# Mutating a minibinder against HisH

The target is HisH from Pseudothermotoga, the glutamine-hydrolyzing subunit of imidazole glycerol phosphate synthase, an enzyme of histidine biosynthesis.

Target sequence: MNVAIVSSMPGNVMNLYRALKGLEQSLNVELLEKPSQSSFDVIFLPGVGHFEEAMRRLGENEMDKFLLNQAEKSFIVGICLGMQILFEESEESVSSRSVRGLGLLEGKVTKLKAQVLPHVGWNQVRFQNDKFKDLDGRYFYFVHSYRVLCEESLVVATCEYEEEFPVVVMKDKVLGVQFHPEKSHAVGKAFLKRVLECASSQR

The binder is a 76-residue miniprotein.

Starting sequence: MTEAEIAARVEELLELFRQQPERLYATMGILFAQAGQNPVDLRGVREEDVRNIILTTLQDIQDIEDVANGRPPRFS

Here is the predicted structure of the unmutated complex.
Amino acid sequence: MNVAIVSSMPGNVMNLYRALKGLEQSLNVELLEKPSQSSFDVIFLPGVGHFEEAMRRLGENEMDKFLLNQAEKSFIVGICLGMQILFEESEESVSSRSVRGLGLLEGKVTKLKAQVLPHVGWNQVRFQNDKFKDLDGRYFYFVHSYRVLCEESLVVATCEYEEEFPVVVMKDKVLGVQFHPEKSHAVGKAFLKRVLECASSQR
Amino acid sequence: MTEAEIAARVEELLELFRQQPERLYATMGILFAQAGQNPVDLRGVREEDVRNIILTTLQDIQDIEDVANGRPPRFS
């Protein structure tokens, strides 16, 4: 299985790299700062920080166009900010004007309705999909202030932090996760393993 | 703390969880704050999740200390 990790956005890609290699040492994992001619079964899009800056960085070397082109062929997994980037637009900006995302998933990104932001630390996740049933009720690590708004048909898992919001979404060959599996130790590795199994079944 | 010292502390806190859970909850409240994390209600939480929570909390505290002393974070 050929796996890419996009390293174009801010974030610690090495935690994800180590988590994937820890699952299966034979995985061919490549870090991508720019578009590649190689074929990938799975492309991870990890990221933290600001939505608009992330989109600017993806645009600089046409990584945004590369990802849109790959979405037909490769299973794409967005993590944290990378999940939010999958959507059509975000309210995360200084001017409160919407910023366009990749548009691979229908919906938008808005600030969590909570008194204490960011949402930092461990919280319980409820999975609504049979593929992840063994992870239902487990705890995962969060650090974010924005959340996605999307149709129920996309939602694989939810979390509650003063409001209920989607934390795992999936449609076709696109999956987004709001928590950080790479910081969630054994349960995060179990989640990543399940994601790779989903990707294998949709080849 | 070294990774070995963190691991030992995790086991110590897990033993406290098993024997005196209310004291662990109070201790973790302090550690969550030191780590800059929102508090977590650990009542009824399975031990494997409590282990993960303790481990990451101690790692976050260590990262904060390392950065404050001009060292790169080891776990973030």
């Amino acid at each position: 299985m050929n796996v890419a990790i996009v390293s174009s956005m801010p974030g610690n890609v090495m935690n994800l790299y180590r988590a994937l290699k820890g699952l299966e040492q034979s995985l061919n994992v490549e870090l991508l700062e720019k578009p590649s001619q190689s074929s990938f079964d799975v492309i991870f899009l990890p990221g933290v920080g600001h939505f608009e800056e992330a989109m600017r960085r993806l645009g600089e070397n046409e990584m945004d166009k590369f990802l849109l082109n790959q979405a037909e062929k490769s299973f794409i997994v967005g993590i944290c900010l990378g999940m939010q980037i999958l959507f059509e637009e975000s309210e995360e900006s200084v001017s409160s004007r919407s910023v366009r995302g990749l548009g691979l998933l229908e919906g938008k990104v808005t600030k969590l309705k909570a008194q204490v932001l960011p949402h930092v630390g461990w919280n319980q996740v409820r999975f609504q999909n049979d593929k992840f049933k063994d992870l239902d009720g487990r705890y995962f690590y969060f650090v974010h202030s924005y959340r996605v708004l999307c149709e129920e048909s996309l939602v694989v898992a939810t979390c509650e932090y003063e409001e209920e919001f989607p934390v795992v979404v999936m449609k076709d060959k696109v999956l987004g996760v709001q928590f950080h599996p790479e910081k969630s130790h054994a349960v995060g590795k179990a989640f990543l393993k399940r994601v790779l199994e989903c990707a294998s079944s949709q080849r | 703390m070294t990774e070995a010292e963190i691991a030992a502390r995790v086991e110590e806190l897990l033993e406290l969880f098993r024997q005196q859970p209310e004291r662990l909850y109070a201790t973790m409240g302090i550690l969550f704050a030191q780590a800059g994390q929102n508090p977590v209600d650990l009542r009824g939480v399975r031990e494997e999740d409590v282990r993960n929570i303790i481990l990451t909390t101690l790692q976050d505290i260590q990262d904060i200390e390392d950065v404050a002393n001009g060292r790169p974070p080891r776990f973030s």

The site on HisH centers on the strand residues Trp122, Arg138, Tyr139 and Tyr141. Around them lie a loop containing Val120 and Gly121, the stretch from Lys183 to Val187, and Asn12 and Asn15. The binder meets this surface with its third helix, the loop before that helix, and its C-terminal tail.

All structures and binding effects here are computed, and only experiments could confirm them. Each round mutates the parent sequence, meaning the best design so far, and is compared with it. Mutated residues always belong to the binder.

## Round 1: Ser76 to Gln

Ser76 ends the binder's tail, where its backbone hydrogen bonds to the target's Asn12. Replacing it with glutamine is predicted to destabilize the complex, so the parent stays.

Gln76 makes a backbone hydrogen bond to the target's Asn15 instead. The longer side chain adds no steady contact, though this exchange of partners does not clearly explain the loss.

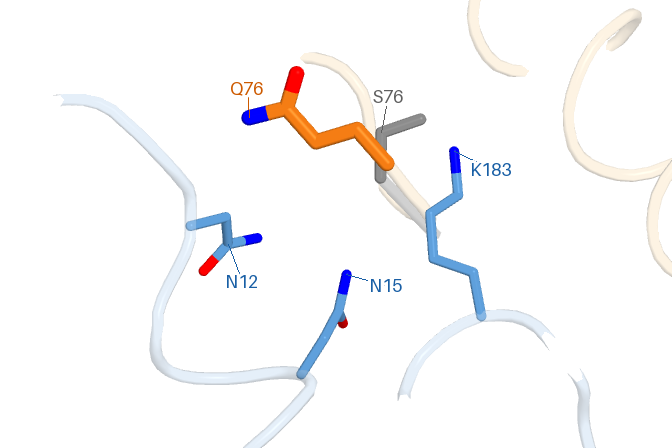
Ser76 to Gln, with the old side chain in gray, the new one in orange, and the target's Asn12, Asn15 and Lys183 in blue. Only one of the repeated predictions is pictured each time, with dashes for its possible hydrogen bonds; the description keeps to bonds found in a majority of the models.

## Round 2: Leu55 to Phe

Leu55, on helix 3, rests against the target's His185. With phenylalanine here, predicted stability is essentially unchanged, and leucine is retained.

Phe55 rests against the same histidine. The ring finds no additional partner, which may be why its extra surface brings no benefit.

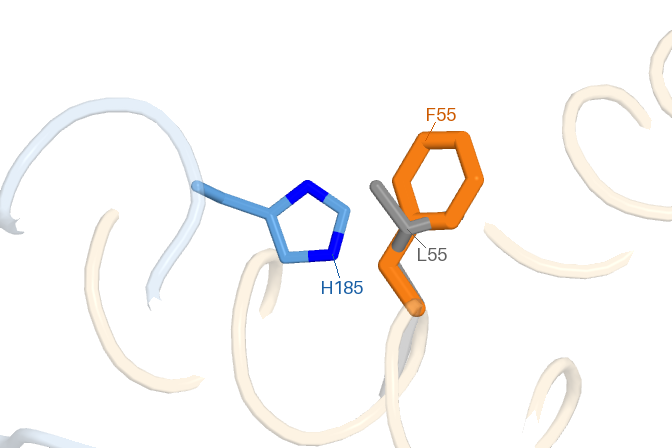
Leu55 to Phe beside the target's His185.

## Round 3: Asn52 to Phe and Leu55 to Tyr

Both positions lie on helix 3 and touch the target's His185, and Asn52 also lies against Trp122. The pair of mutations is predicted to destabilize the complex severely and is discarded.

Tyr55 stays on His185. Phe52 touches His185, Ala186 and Val187 but leaves Trp122, and the binder's Phe75 loses its backbone hydrogen bond to the target's Asn15. The added bulk may shift the helix, although the effect cannot be assigned to either mutation alone.

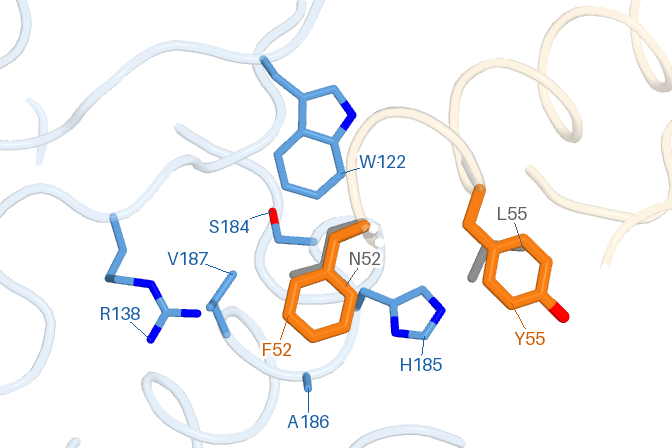
Asn52 to Phe and Leu55 to Tyr, with the target's Trp122, Arg138 and Ser184 through Val187.

## Round 4: Asp60 to Asn

Asp60, further along helix 3, hydrogen bonds to the target's Tyr141 and forms a salt bridge with Lys183. The change to asparagine is predicted to stabilize the complex, and this variant becomes the parent sequence.

Asn60 keeps the bond to Tyr141 and gives up the salt bridge. A charged group must shed tightly held water to enter an interface, and pairing with lysine may not have repaid that cost. A neutral amide can make the hydrogen bond more cheaply.

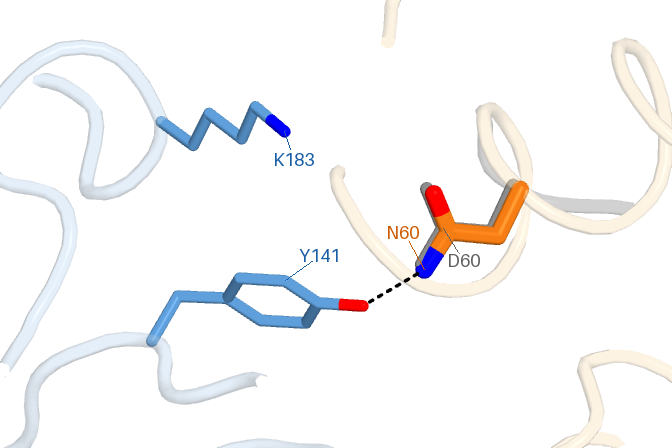
Asp60 to Asn near the target's Tyr141 and Lys183.

## Round 5: Asp41 to Pro and Asp49 to Glu

The loop residue Asp41 only grazes the target's Tyr139. Asp49, on helix 3, nestles against Arg138 and Tyr139 and forms a salt bridge with the arginine. Together, the mutations are predicted to destabilize the complex greatly, and neither is kept.

Pro41 has no steady target contact. Glu49 retains the aspartate's contacts and adds a hydrogen bond to the backbone of Tyr139. Around it, however, the binder's Val40 comes away from Trp122, Arg46 from Arg138, and Ile53 from Tyr139. Either a stiffer loop or a longer acid could be disturbing the fit.

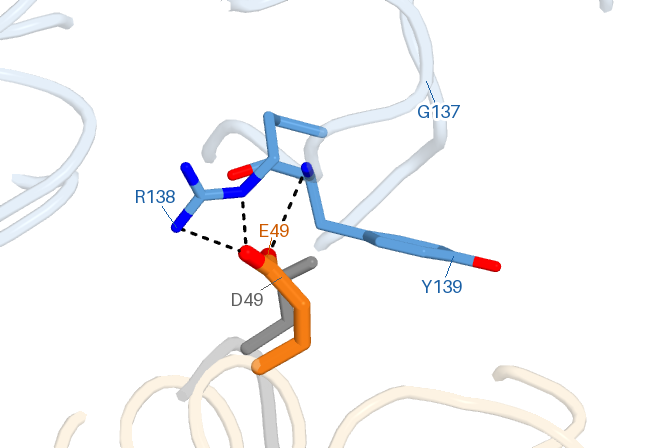
Asp49 to Glu with the target's Gly137, Arg138 and Tyr139.

## Round 6: Asp49 to Asn and Ser76 to Leu

In the parent, Asp49 pairs with the target's Arg138 and touches Tyr139, while the backbone of Ser76 bonds to Asn12. This combination is predicted to destabilize the complex sharply and is dropped.

The variant cannot be placed on the target with confidence, so its contacts are unknown. Removing the charge that faces Arg138 is a plausible cause, but the tail mutation may contribute too.

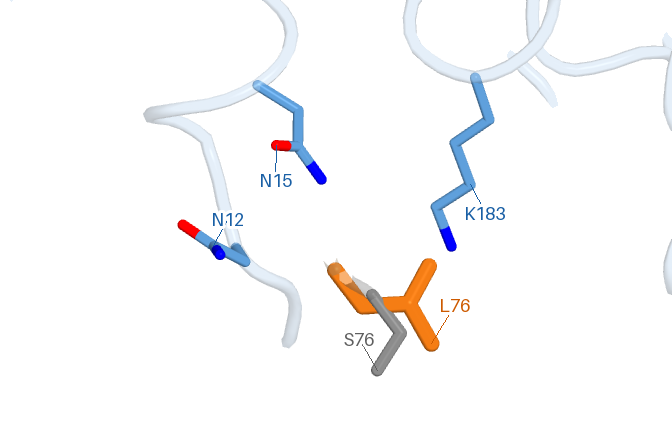
Ser76 to Leu, overlaid on the parent's pose, with the target's Asn12, Asn15 and Lys183.

## Round 7: Gly36 to Ser

Gly36 sits in the loop before helix 3, making slight contact with the target's Val120. Serine here is predicted to destabilize the complex markedly, so glycine remains.

Ser36 only brushes Val120 and Gly121, and the binder's Phe75 loses its bond to Asn15. These contacts explain little. Glycine allows backbone angles that other residues resist, and the loop may depend on that freedom.

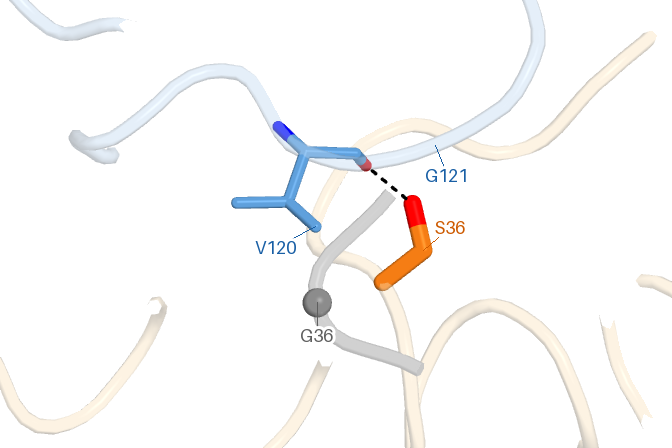
Gly36 to Ser near the target's Val120 and Gly121, with the parent overlaid on the variant's pose.

## Round 8: Val45 to Phe

Val45, in the same loop, leans on the target's Tyr139. A large destabilization is predicted for phenylalanine, and the parent is kept.

No reliable binding pose emerges. The space beside Tyr139 may suit a compact hydrophobic side chain and be too tight for a ring.

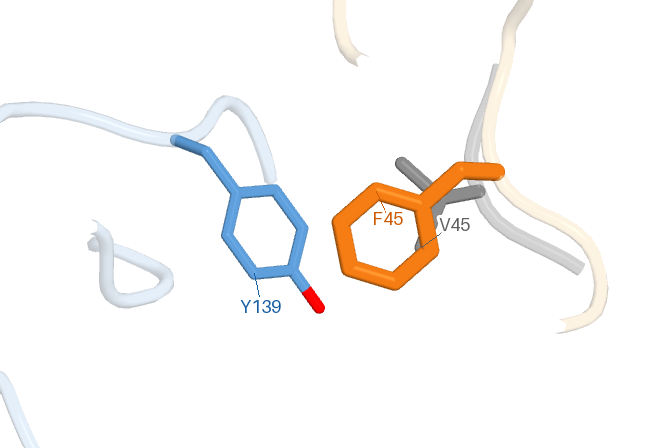
Val45 to Phe beside the target's Tyr139.

## Round 9: Asp49 to Val

This mutation replaces the aspartate that lies against the target's Arg138 and Tyr139. Valine is predicted to destabilize the complex heavily and is not adopted.

The binder's placement is again uncertain. Valine cannot form the salt bridge, and it would put a branched, nonpolar group next to a charged arginine, which probably accounts for the loss.

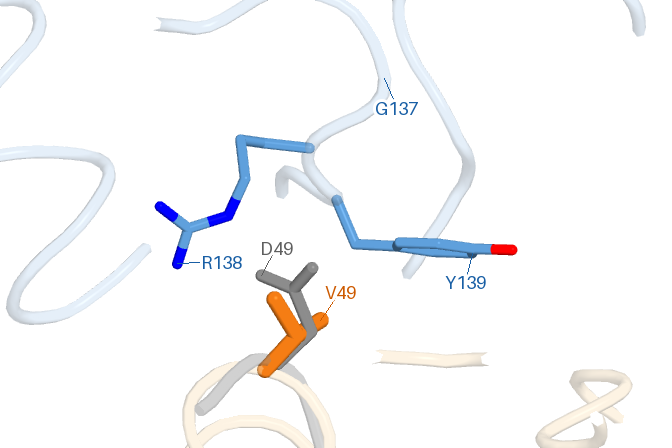
Asp49 to Val, overlaid on the parent's pose, with the target's Gly137, Arg138 and Tyr139.

## Round 10: Asn52 to Leu

Asn52 touches the target's Trp122 and His185, and leucine is a nonpolar residue of similar size. The swap is predicted to destabilize the complex substantially, leaving the parent in place.

Leu52 keeps both neighbors and reaches Val187, while the bond from the binder's Phe75 to Asn15 disappears. Extra packing does not guarantee a better design. Taken with round 3, the result suggests that this position prefers a small polar side chain.

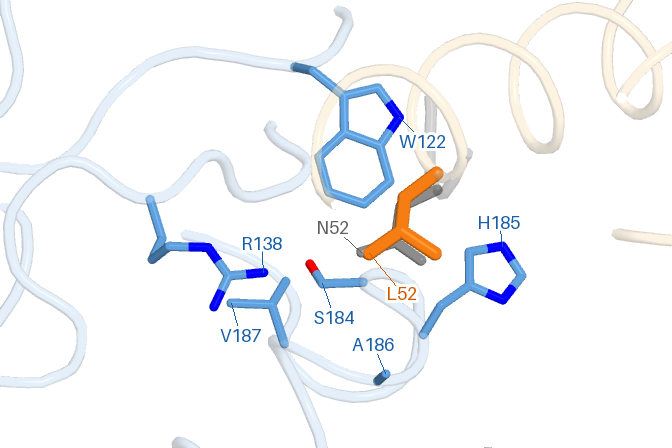
Asn52 to Leu among the target's Trp122, Arg138 and Ser184 through Val187.

## Round 11: Asp49 to Glu

The acid that pairs with the target's Arg138 and touches Tyr139 is lengthened by one carbon, this time with no accompanying mutation. Even alone, glutamate is predicted to destabilize the complex greatly, and aspartate stays.

Glu49 preserves the salt bridge and bonds to the backbone of Tyr139, but the binder's Ile53 loses contact with that tyrosine, as in round 5. The charge is evidently not enough. The longer side chain may hold the helix away from the target.

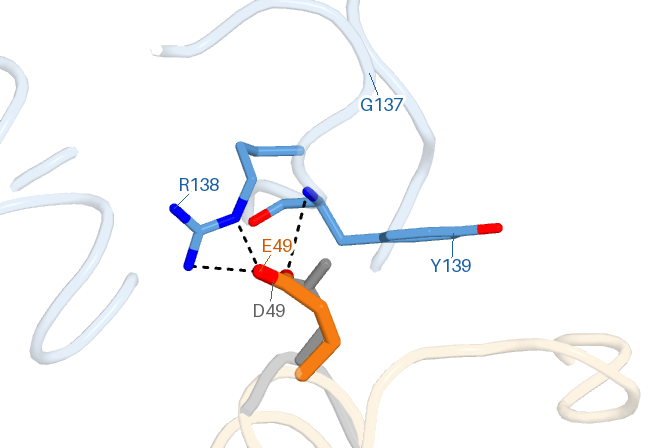
Asp49 to Glu alone, with the target's Gly137, Arg138 and Tyr139.

## Round 12: Val40 to Ala and Leu55 to Arg

The loop residue Val40 sits against the target's Trp122 and Tyr139, and Leu55 touches His185. The double mutant is predicted to destabilize the complex considerably and is set aside.

Arg55 still touches His185 and gains a hydrogen bond to it. Ala40 hardly reaches Trp122 and no longer meets Tyr139, and the binder's Phe75 loses its bond to Asn15. Reduced cover over the aromatic rings is a likely cost, though the two mutations are not tested separately.

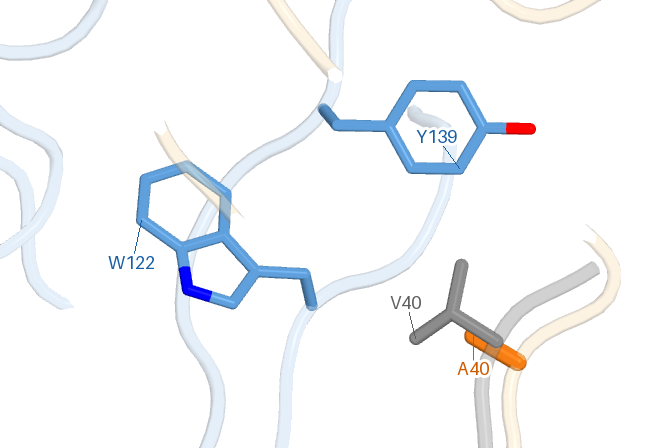
Val40 to Ala beside the target's Trp122 and Tyr139.

## Round 13: Arg46 to Leu

Arg46, just before helix 3, lies against the target's Arg138, bringing their positive charges close. Leucine is predicted to stabilize the complex. It joins Asn60 in the new parent sequence.

Leu46 still packs against Arg138. The likely gain is relief of repulsion, since leucine can lie along the arginine without presenting a like charge.

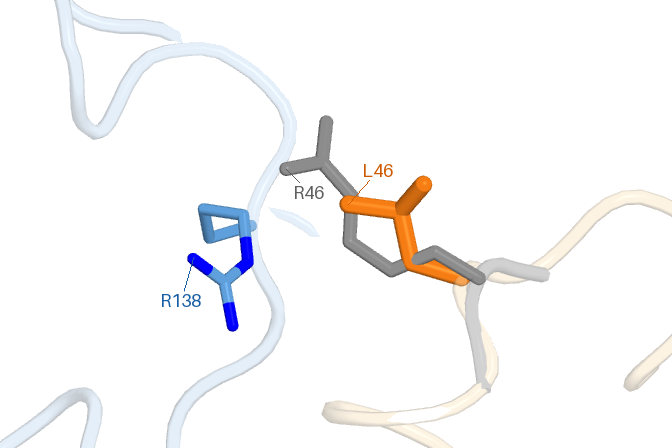
Arg46 to Leu next to the target's Arg138.

## Round 14: Ser76 to Gln

In the current parent, Ser76 only lightly touches the target's Asn12 and Asn15. Glutamine now leaves the predicted stability about the same and is not carried forward.

Gln76 packs against the target's Lys183 and hydrogen bonds to it. Both contacts and outcome differ from round 1, which suggests a mobile chain end whose behavior depends on the rest of the design.

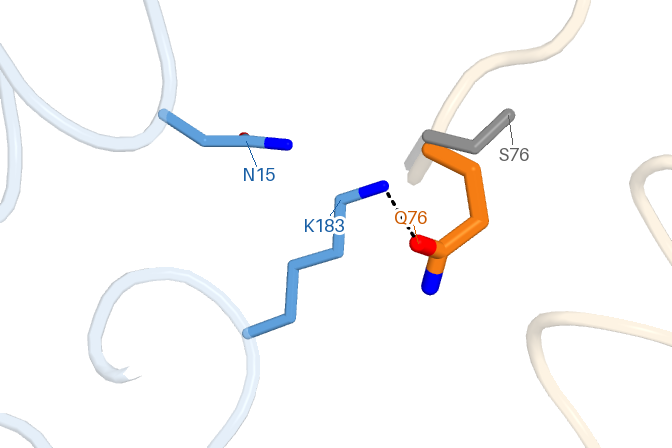
Ser76 to Gln with the target's Asn15 and Lys183.

## Round 15: Gln59 to Glu

Gln59, on helix 3, is at the edge of contact with the target's His185. The prediction for glutamate is neutral, so the parent is unchanged.

Glu59 hydrogen bonds to His185. That bond may simply replace ones the side chains would otherwise make with water.

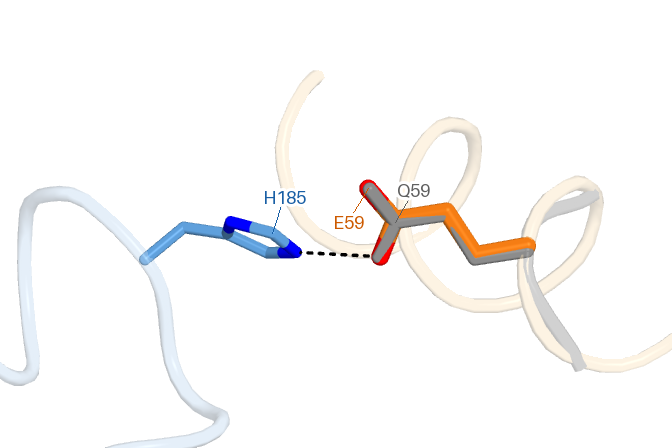
Gln59 to Glu near the target's His185.

## Round 16: Asp49 to Gln

The aspartate facing the target's Arg138 and Tyr139 becomes a longer, neutral amide. This is predicted to destabilize the complex severely, and Asp49 is retained.

Gln49 touches Arg138, Tyr139 and Val187 and bonds to the Tyr139 backbone, but the salt bridge is gone. The binder's Asn38 also loses its packing on Val120, Leu46 leaves Arg138, and Phe75 releases Asn15. Across the variants, position 49 appears to need both a negative charge and a short reach.

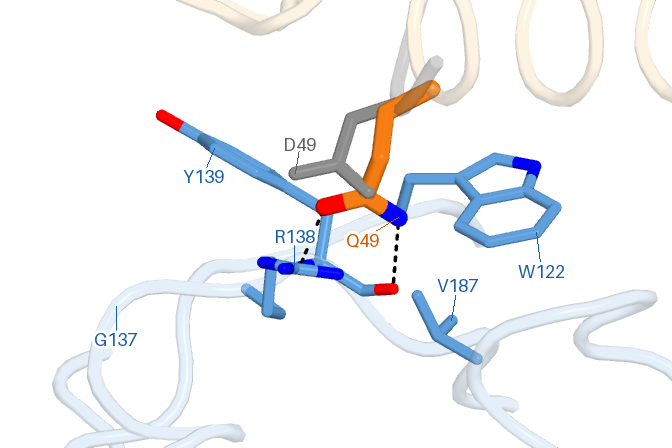
Asp49 to Gln with the target's Trp122, Gly137, Arg138, Tyr139 and Val187.

## Round 17: Asn38 to Gln and Ile53 to Met

The loop residue Asn38 touches the target's Val120 and Tyr161 and hydrogen bonds to both, including a backbone-to-backbone bond with Val120. Ile53, on helix 3, rests on Trp122 and Tyr139. The two mutations together are predicted to stabilize the complex, and both are kept.

Gln38 preserves the backbone pairing with Val120, gives up the other contacts, and bonds to the backbone of Trp122. Met53 covers the same rings as isoleucine. Elsewhere, the binder's Gln37 now reaches Tyr141, Glu48 touches Ala186, and Asn52 bonds to the Ala186 backbone. A longer amide and a more flexible hydrophobic side chain may let the binder settle closer, but their separate contributions are unknown.

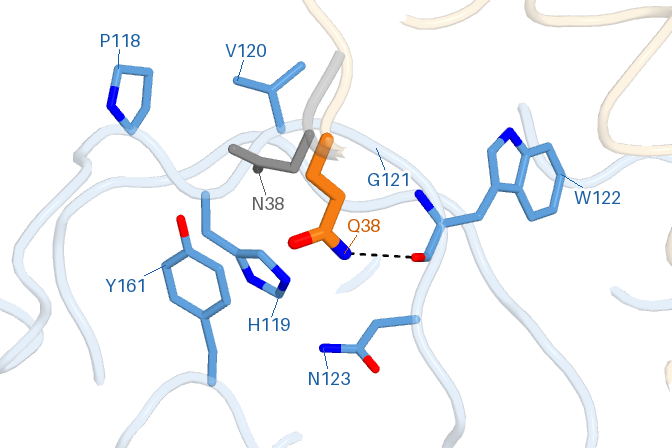
Asn38 to Gln with the target's Pro118 through Asn123 and Tyr161.

## The final design

The best design carries Asn38 to Gln, Arg46 to Leu, Ile53 to Met and Asp60 to Asn. Together they are predicted to stabilize the complex greatly relative to the start, and the interface is modelled with confidence.

Final sequence: MTEAEIAARVEELLELFRQQPERLYATMGILFAQAGQQPVDLRGVLEEDVRNMILTTLQNIQDIEDVANGRPPRFS

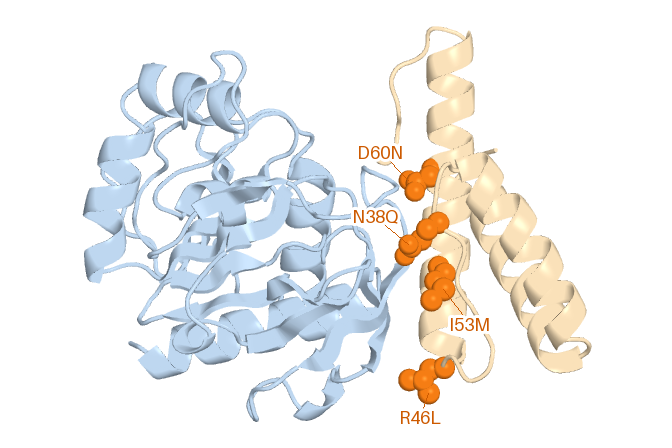
The final complex, with the target in pale blue, the binder in pale orange, and the mutated side chains as orange spheres.

## What this target wants from a binder

The predictions favor hydrophobic cover over the target's Trp122 and Tyr139, supplied by the binder's Val40, Val45 and Met53, with Thr56 against Trp122 and Tyr141. Fit appears to matter, as a ring at position 45 fares badly.

At the target's Arg138, they favor a short acid at binder position 49, with Glu48 also pairing with the arginine, and an uncharged residue such as leucine at 46. Near Tyr141 and Lys183, a neutral amide at 60 is preferred to an acid.

The target's exposed backbone offers further anchors. The binder's Gln38 bonds to Val120 and Trp122, and Asn52 bonds to Ser184 and Ala186, so polar amides suit both places. Positions 55 and 59 accept the conservative changes tried without gain, as does 76 in the later parent.

The predictions argue against lengthening or neutralizing Asp49, making position 52 hydrophobic, replacing Gly36, or placing a positive charge beside Arg138. They also caution against judging a mutation by a new contact alone, since the surrounding interface can lose more than that contact adds.